Student: The target is the bacterial RNA-binding protein KhpA: MRQLLHGIISALVDYPDNVEVTQVDGETTCILEIRVAPEDIGKVIGRQGRNIASLRTLLHAIGAKERKHILLEVLEDPSMSVRRNHS

The starting binder is this nanobody: QVQLVESGGALVQPGGSLRLSCAASGRISSDAVMRWYRQAPGKEREWVAYIFLGDGKTLYEDSVKGRFTISRDDARNTVYLQMNSLKPEDTAVYYCAALIPEGPNEEKYWGQGTQVTVSS

Folding the sequences together gives this model.
């Protein structure tokens, strides 16, 4: 799931080398934290949020198959990441 | 729509304890993730603790692990942060946050913050 999302985001952005996807696991819930270059945030979100909403829909469906709730979060500040400097 | 209100911030001496509360108004789904962040003067806001409401799993930032405990009271729609063995470096504004699934969207909510000062 993390690698799939990383591939999709990398295809959407201008600076794919700056794409990071971190997975934070609960037992039944999973957060996928997305970081991109600041210039690329709009490309991930898309016009009127269309891109991020489509990604959420897809990941929610994949998670439901595995009985997991997938939460998708675009991080604006790297210091807010759970895995900063520890993963 | 959810509103989060933090309380319990105070001035305490090193080694002391405090319990912060985050009261939520509005509906919080059972698969939400409740979180505490803090921002010290001149620093960026940083994560402190997560609790996954669906299963009760908790995660802690390394510098607070063993000293802080995040917990919940579903009947009161409230999340707590018990802070023990407080140090001057714990001085910060503490923010409650929620990541809540709402149909096709995940909505992120922030409280206004509560000041914790650890000083002799």
């Amino acid at each position: 799931m993390r690698q799939l999302l990383h591939g999709i985001i990398s295809a959407l952005v201008d600076y794919p080398d700056n794409v990071e996807v971190t997975q934070v696991d609960g037992e039944t819930t999973c957060i996928l934290e997305i970081r991109v270059a600041p210039e690329d945030i709009g490309k991930v979100i898309g016009r009127q949020g269309r891109n991020i909403a489509s990604l959420r829909t897809l990941l929610h469906a994949i998670g439901a198959k595995e009985r997991k709730h997938i939460l998708l979060e675009v991080l604006e500040d790297p210091s807010m990441s759970v895995r900063r400097n520890h993963s | 729509q959810v509103q989060l209100v933090e309380s319990g911030g105070a001035l305490v001496q090193p080694g002391g304890s405090l319990r912060l509360s985050c009261a939520a108004s509005g509906r919080i789904s059972s698969d939400a993730v409740m979180r505490w962040y803090r921002q010290a003067p001149g620093k960026e806001r940083e994560w402190v603790a997560y609790i996954f409401l669906g299963d009760g799993k908790t995660l802690y930032e390394d510098s607070v692990k063993g000293r802080f405990t995040i917990s919940r009271d579903d009947a009161r729609n409230t999340v707590y942060l018990q802070m023990n063995s407080l140090k001057p470096e714990d001085t910060a504004v503490y923010y409650c946050a929620a990541l809540i699934p709402e149909g096709p969207n995940e909505e992120k909510y922030w409280g206004q913050g509560t000041q914790v000062t650890v000083s002799s």

Where do they meet?

Tutor: The nanobody covers the target's strands around Val24, Ile31, Leu71 and Glu73, reaching its Gly26 to Thr28 loop, the helix bearing Arg56 and His60, and the stretch from Asp77 to Val82. Numbering is sequential along each chain, not by an antibody scheme. All structures and binding effects here are computed predictions rather than measurements.

Student: Each trial is compared with the baseline, the best design so far. What does the nanobody mutation Lys108Arg do?

Tutor: Predicted affinity is lower. Lys108, in CDR3, forms a salt bridge with the target's Glu73. Arginine keeps the charge, but this variant has no reliably modelled pose to explain the loss.

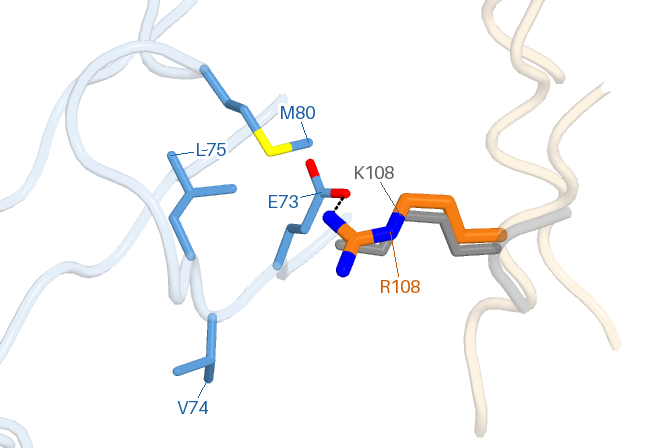
Lys108Arg near target Glu73 and Met80, with the old side chain gray, the new one orange and target residues blue. The close-ups each come from a single predicted structure, whose polar contacts are dashed; the discussion ignores those that don't recur across predictions.

Student: What about Glu106Met, also in CDR3?

Tutor: It gives higher predicted affinity and joins the baseline. Glutamate makes a salt bridge to the target's Arg56 and hydrogen bonds to its His60 and Leu72 backbone. Methionine gives these up and lies against target Leu71 and Glu73, while the binder's Pro104 settles against Arg56 and His60. A nonpolar side chain may suit Leu71 better, since burying a charge means stripping away its water.

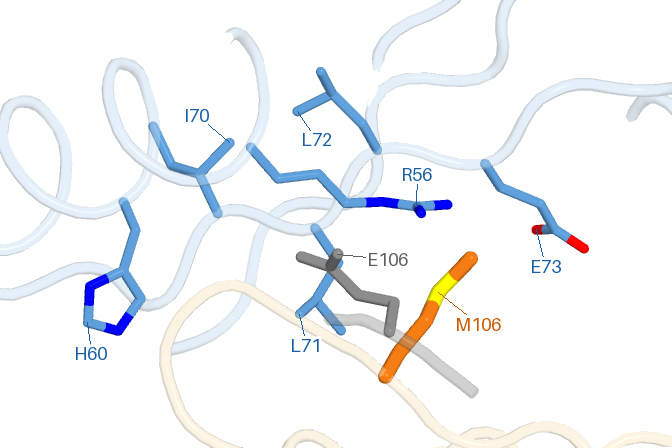
Glu106Met with target Arg56, His60, Leu71 and Glu73.

Student: And Tyr50Trp in CDR2?

Tutor: Predicted affinity comes out lower. Tyrosine touches target Val24 and Val82 and hydrogen-bonds to Glu33. Tryptophan keeps Val24 and that bond but loses Val82. The nanobody also sits differently, so no single contact can take the blame.

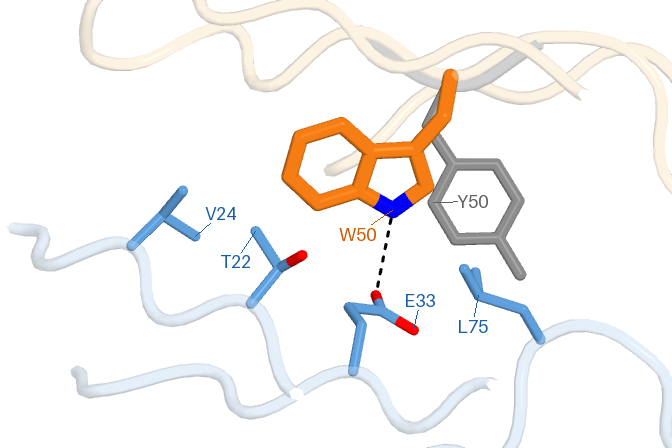
Tyr50Trp near target Val24 and Glu33, with the old binder laid onto the new pose.

Student: How does Phe52Leu fare in the same loop?

Tutor: It lowers predicted affinity. The phenylalanine ring spreads over target Val24, Asp25, Gly26, Thr29 and Ile31, whereas leucine reaches only Thr29. New contacts elsewhere, including a salt bridge from binder Arg35 to target Glu33, apparently cannot compensate.

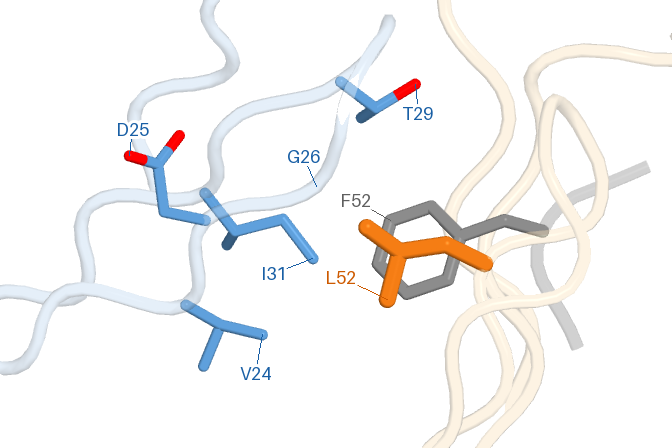
Phe52Leu with target Val24, Asp25, Gly26, Thr29 and Ile31.

Student: What happens with Gly103Thr in CDR3?

Tutor: Predicted affinity is far lower. The glycine backbone hydrogen-bonds to target His60 and His69, and the variant cannot be placed with confidence. Glycine allows backbone angles that a branched residue resists, so threonine may distort the loop.

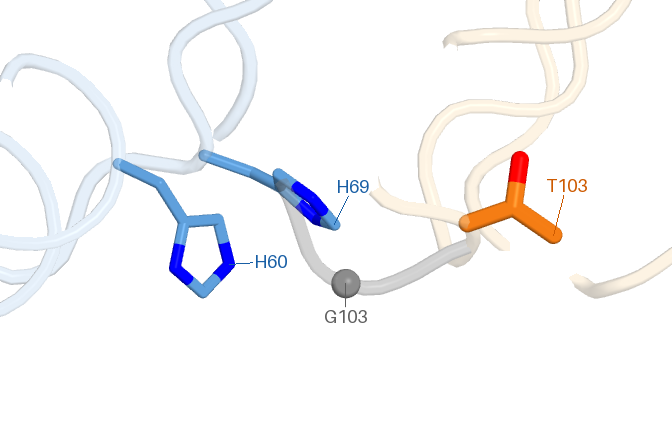
Gly103Thr laid onto the earlier pose, beside target His60 and His69.

Student: What does Phe52Ser do?

Tutor: The result is much lower predicted affinity. No dependable pose emerges, but small, polar serine presumably cannot cover the ring's patch between target Val24 and Ile31.

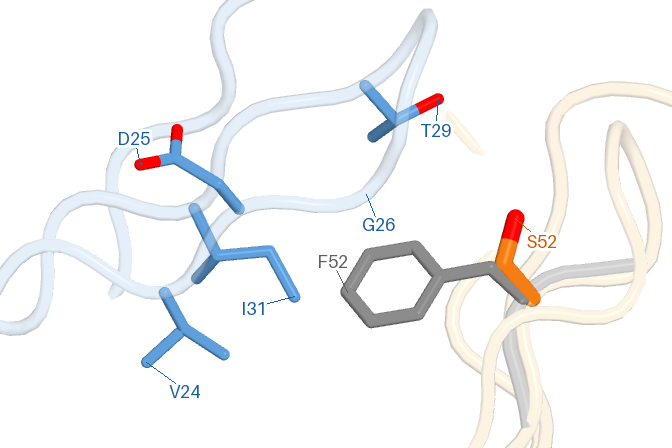
Phe52Ser laid onto the earlier pose, near target Val24, Thr29 and Ile31.

Student: And Phe52Gln?

Tutor: Again predicted affinity is far lower, and the pose is uncertain. Glutamine is longer than serine, but a flexible amide is probably a poor substitute for a flat ring against target Val24 and Ile31.

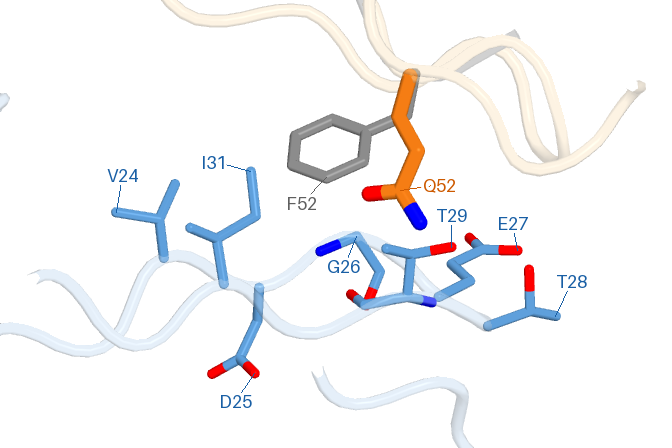
Phe52Gln laid onto the earlier pose, near target Val24 to Thr29 and Ile31.

Student: What about Pro104Tyr in CDR3?

Tutor: This trial has lower predicted affinity. Proline rests against target Arg56 and His60, while tyrosine only grazes Arg56. The binder's Pro101 also loses target His69, suggesting that proline's rigidity at 104 helps shape the loop.

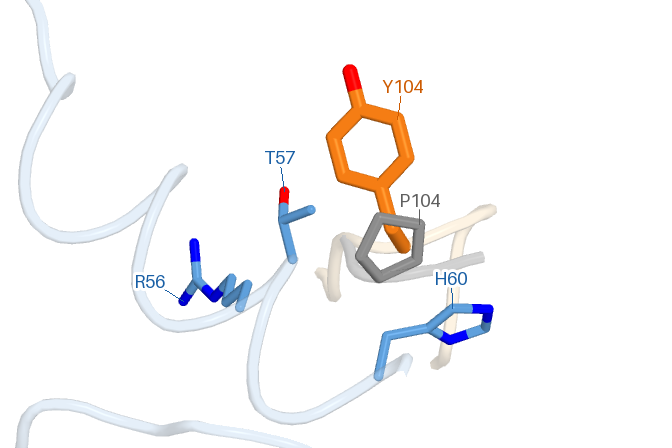
Pro104Tyr with target Arg56, Thr57 and His60.

Student: How does Lys108Gln turn out?

Tutor: Predicted affinity is much lower, with no trustworthy pose. Neutral glutamine cannot replace the salt bridge to target Glu73. Since arginine also loses ground, though less, both lysine's charge and its shape seem to matter.

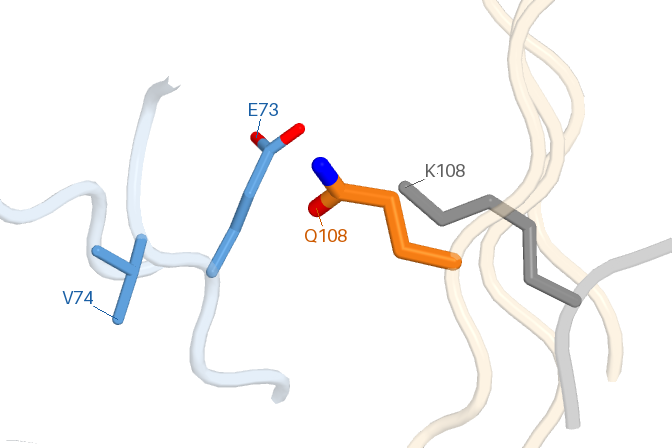
Lys108Gln with target Glu73 and Val74.

Student: And Phe52Glu?

Tutor: It leaves predicted affinity far lower. The pose is unresolved, but glutamate would replace the ring's packing with a negative charge near the target's acidic Asp25 and Glu27, a likely mismatch.

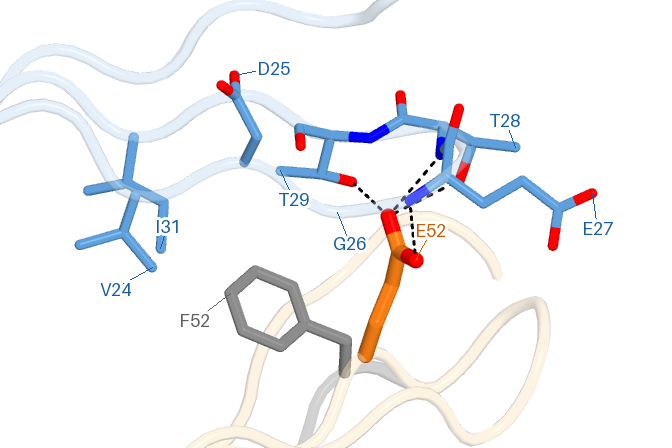
Phe52Glu with target Val24, Asp25, Glu27 and Ile31.

Student: What does Asp31His do in CDR1?

Tutor: Predicted affinity is higher, so His31 joins Met106 in the baseline. Aspartate only hydrogen-bonds to target His69. Histidine rests against His69 and Thr28, hydrogen-bonds to Thr28, and uses its backbone to bond to Thr29, seemingly tying these parts of the target together. Elsewhere, binder Tyr50 gains contact with target Ile31 and binder Leu59 with target Val24, although binder Pro104 loses target Arg56.

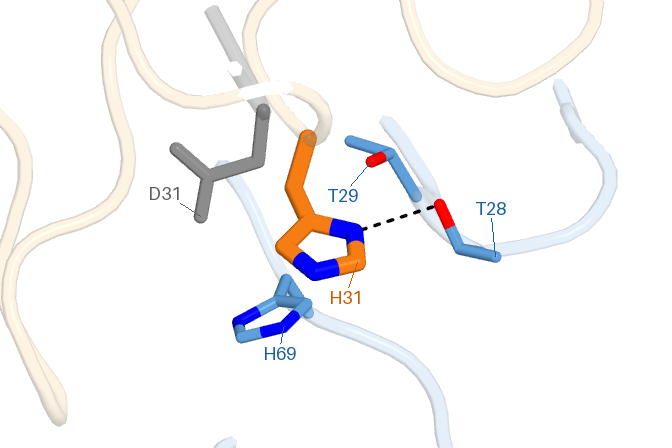
Asp31His with target Thr28, Thr29 and His69.

Student: And Asn105Ser in CDR3?

Tutor: Predicted affinity is essentially unchanged, and the baseline keeps asparagine. Either side chain merely brushes target Arg56, so there seems little to gain or lose.

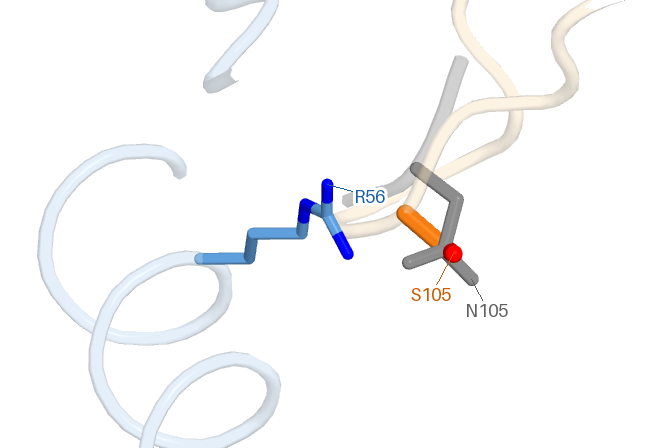
Asn105Ser with target Arg56.

Student: What about Met106Leu?

Tutor: Leucine gives lower predicted affinity. Both residues contact target Leu71 and Glu73, so the local contacts do not explain it. The binder's His31 does lose its hold on target Thr28 and Thr29, despite gains elsewhere; perhaps the branched leucine shifts how the nanobody sits.

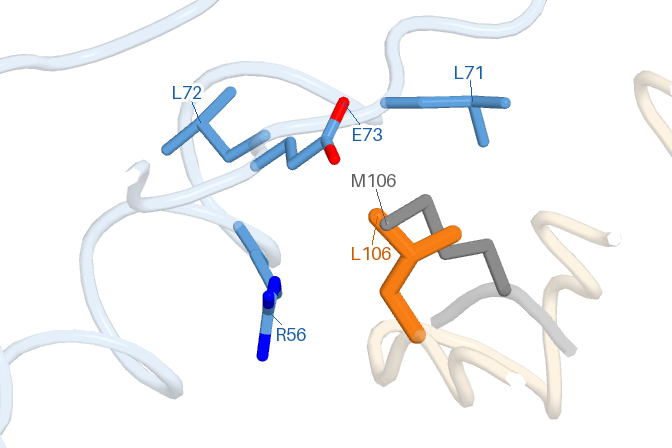
Met106Leu with target Arg56, Leu71 and Glu73.

Student: What does Tyr50Trp do on the current baseline?

Tutor: This time predicted affinity is higher, and Trp50 is carried forward. Here tyrosine touches target Ile31 and hydrogen-bonds to Glu33. Tryptophan drops that bond but spans target Val24, Ile31 and Val82, a nonpolar patch suited to its larger ring. His31 is the only sequence difference from the earlier Tyr50Trp trial, so it may steady a pose in which tryptophan fits.

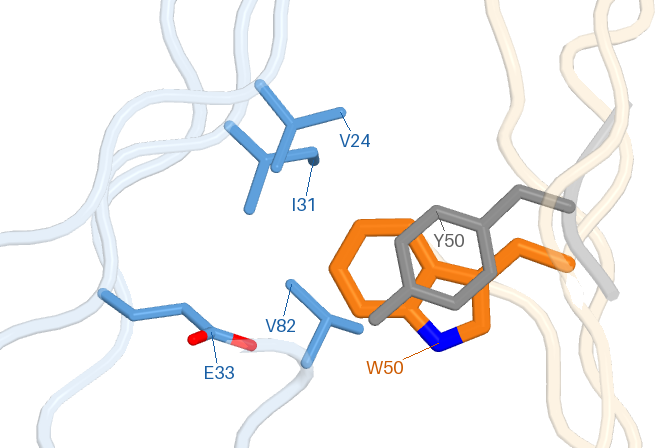
Tyr50Trp with target Val24, Ile31, Glu33 and Val82.

Student: How does Phe52Tyr fare?

Tutor: Its predicted affinity is far lower. Phenylalanine now lies against target Val24, Gly26, Thr29 and Ile31, and the variant has no convincing pose. Tyrosine adds only a hydroxyl, which suggests that the site lacks room or a partner for it.

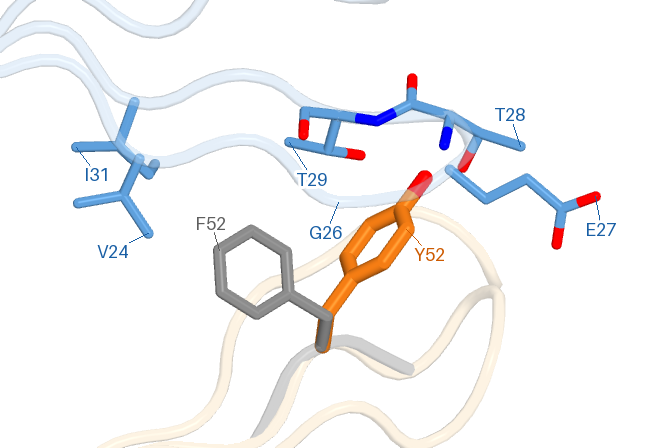
Phe52Tyr laid onto the earlier pose, near target Val24, Gly26, Thr29 and Ile31.

Student: And Phe52Pro?

Tutor: Much lower predicted affinity follows, without a reliable pose. Proline probably cannot reach across the same patch, and it may also strain the CDR2 backbone.

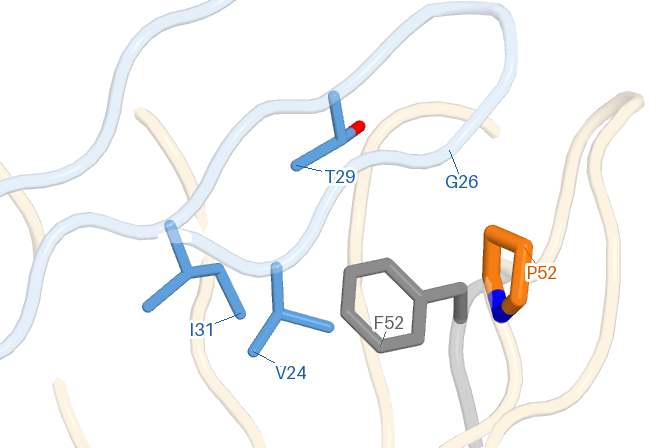
Phe52Pro with target Val24, Gly26, Thr29 and Ile31.

Student: What about Trp50Phe?

Tutor: Predicted affinity is lower, so tryptophan stays. Phenylalanine keeps target Ile31 and Val82 but misses Val24, suggesting that the larger ring's reach matters.

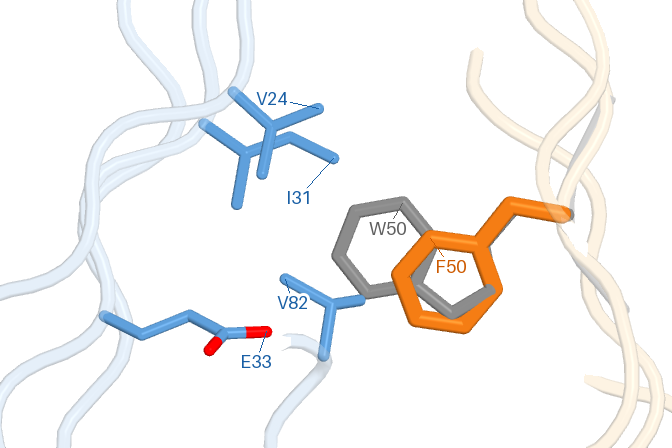
Trp50Phe with target Val24, Ile31, Glu33 and Val82.

Student: Which design is best overall?

Tutor: The one carrying Asp31His, Tyr50Trp and Glu106Met, with far higher predicted affinity than the start and a confidently modelled interface: QVQLVESGGALVQPGGSLRLSCAASGRISSHAVMRWYRQAPGKEREWVAWIFLGDGKTLYEDSVKGRFTISRDDARNTVYLQMNSLKPEDTAVYYCAALIPEGPNMEKYWGQGTQVTVSS

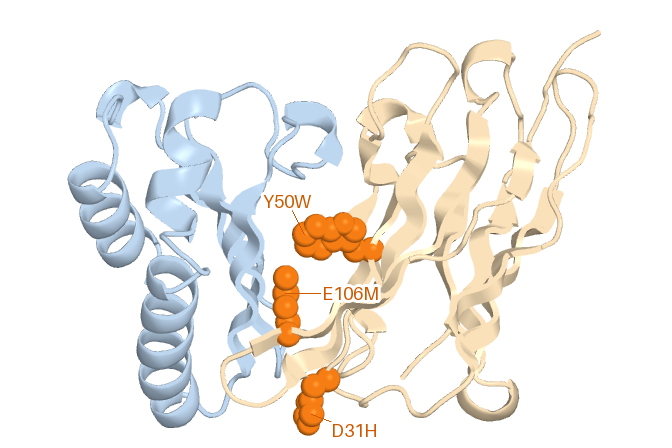
The final complex, with the target pale blue, the binder pale orange and the side chains changed from the start as orange spheres.

Student: So what does this target want from a binder?

Tutor: The predictions favor closely fitted nonpolar side chains over its strands. Around target Val24 and Ile31, that means Phe52 and Trp50 on the binder, the latter helping only once His31 is present to engage target Thr28, Thr29 and His69. Against target Leu71, they prefer methionine at binder position 106 to glutamate or leucine. They also favor keeping binder Lys108 opposite target Glu73, and binder Gly103 and Pro104 beside target His60, while position 105 accepts asparagine or serine.

They argue against smaller, polar or charged residues at 52, removing the charge at 108, and adding bulk at 103 or 104. Even conservative mutations such as Phe52Tyr and Lys108Arg lower predicted affinity, so shape appears to count as much as chemical class.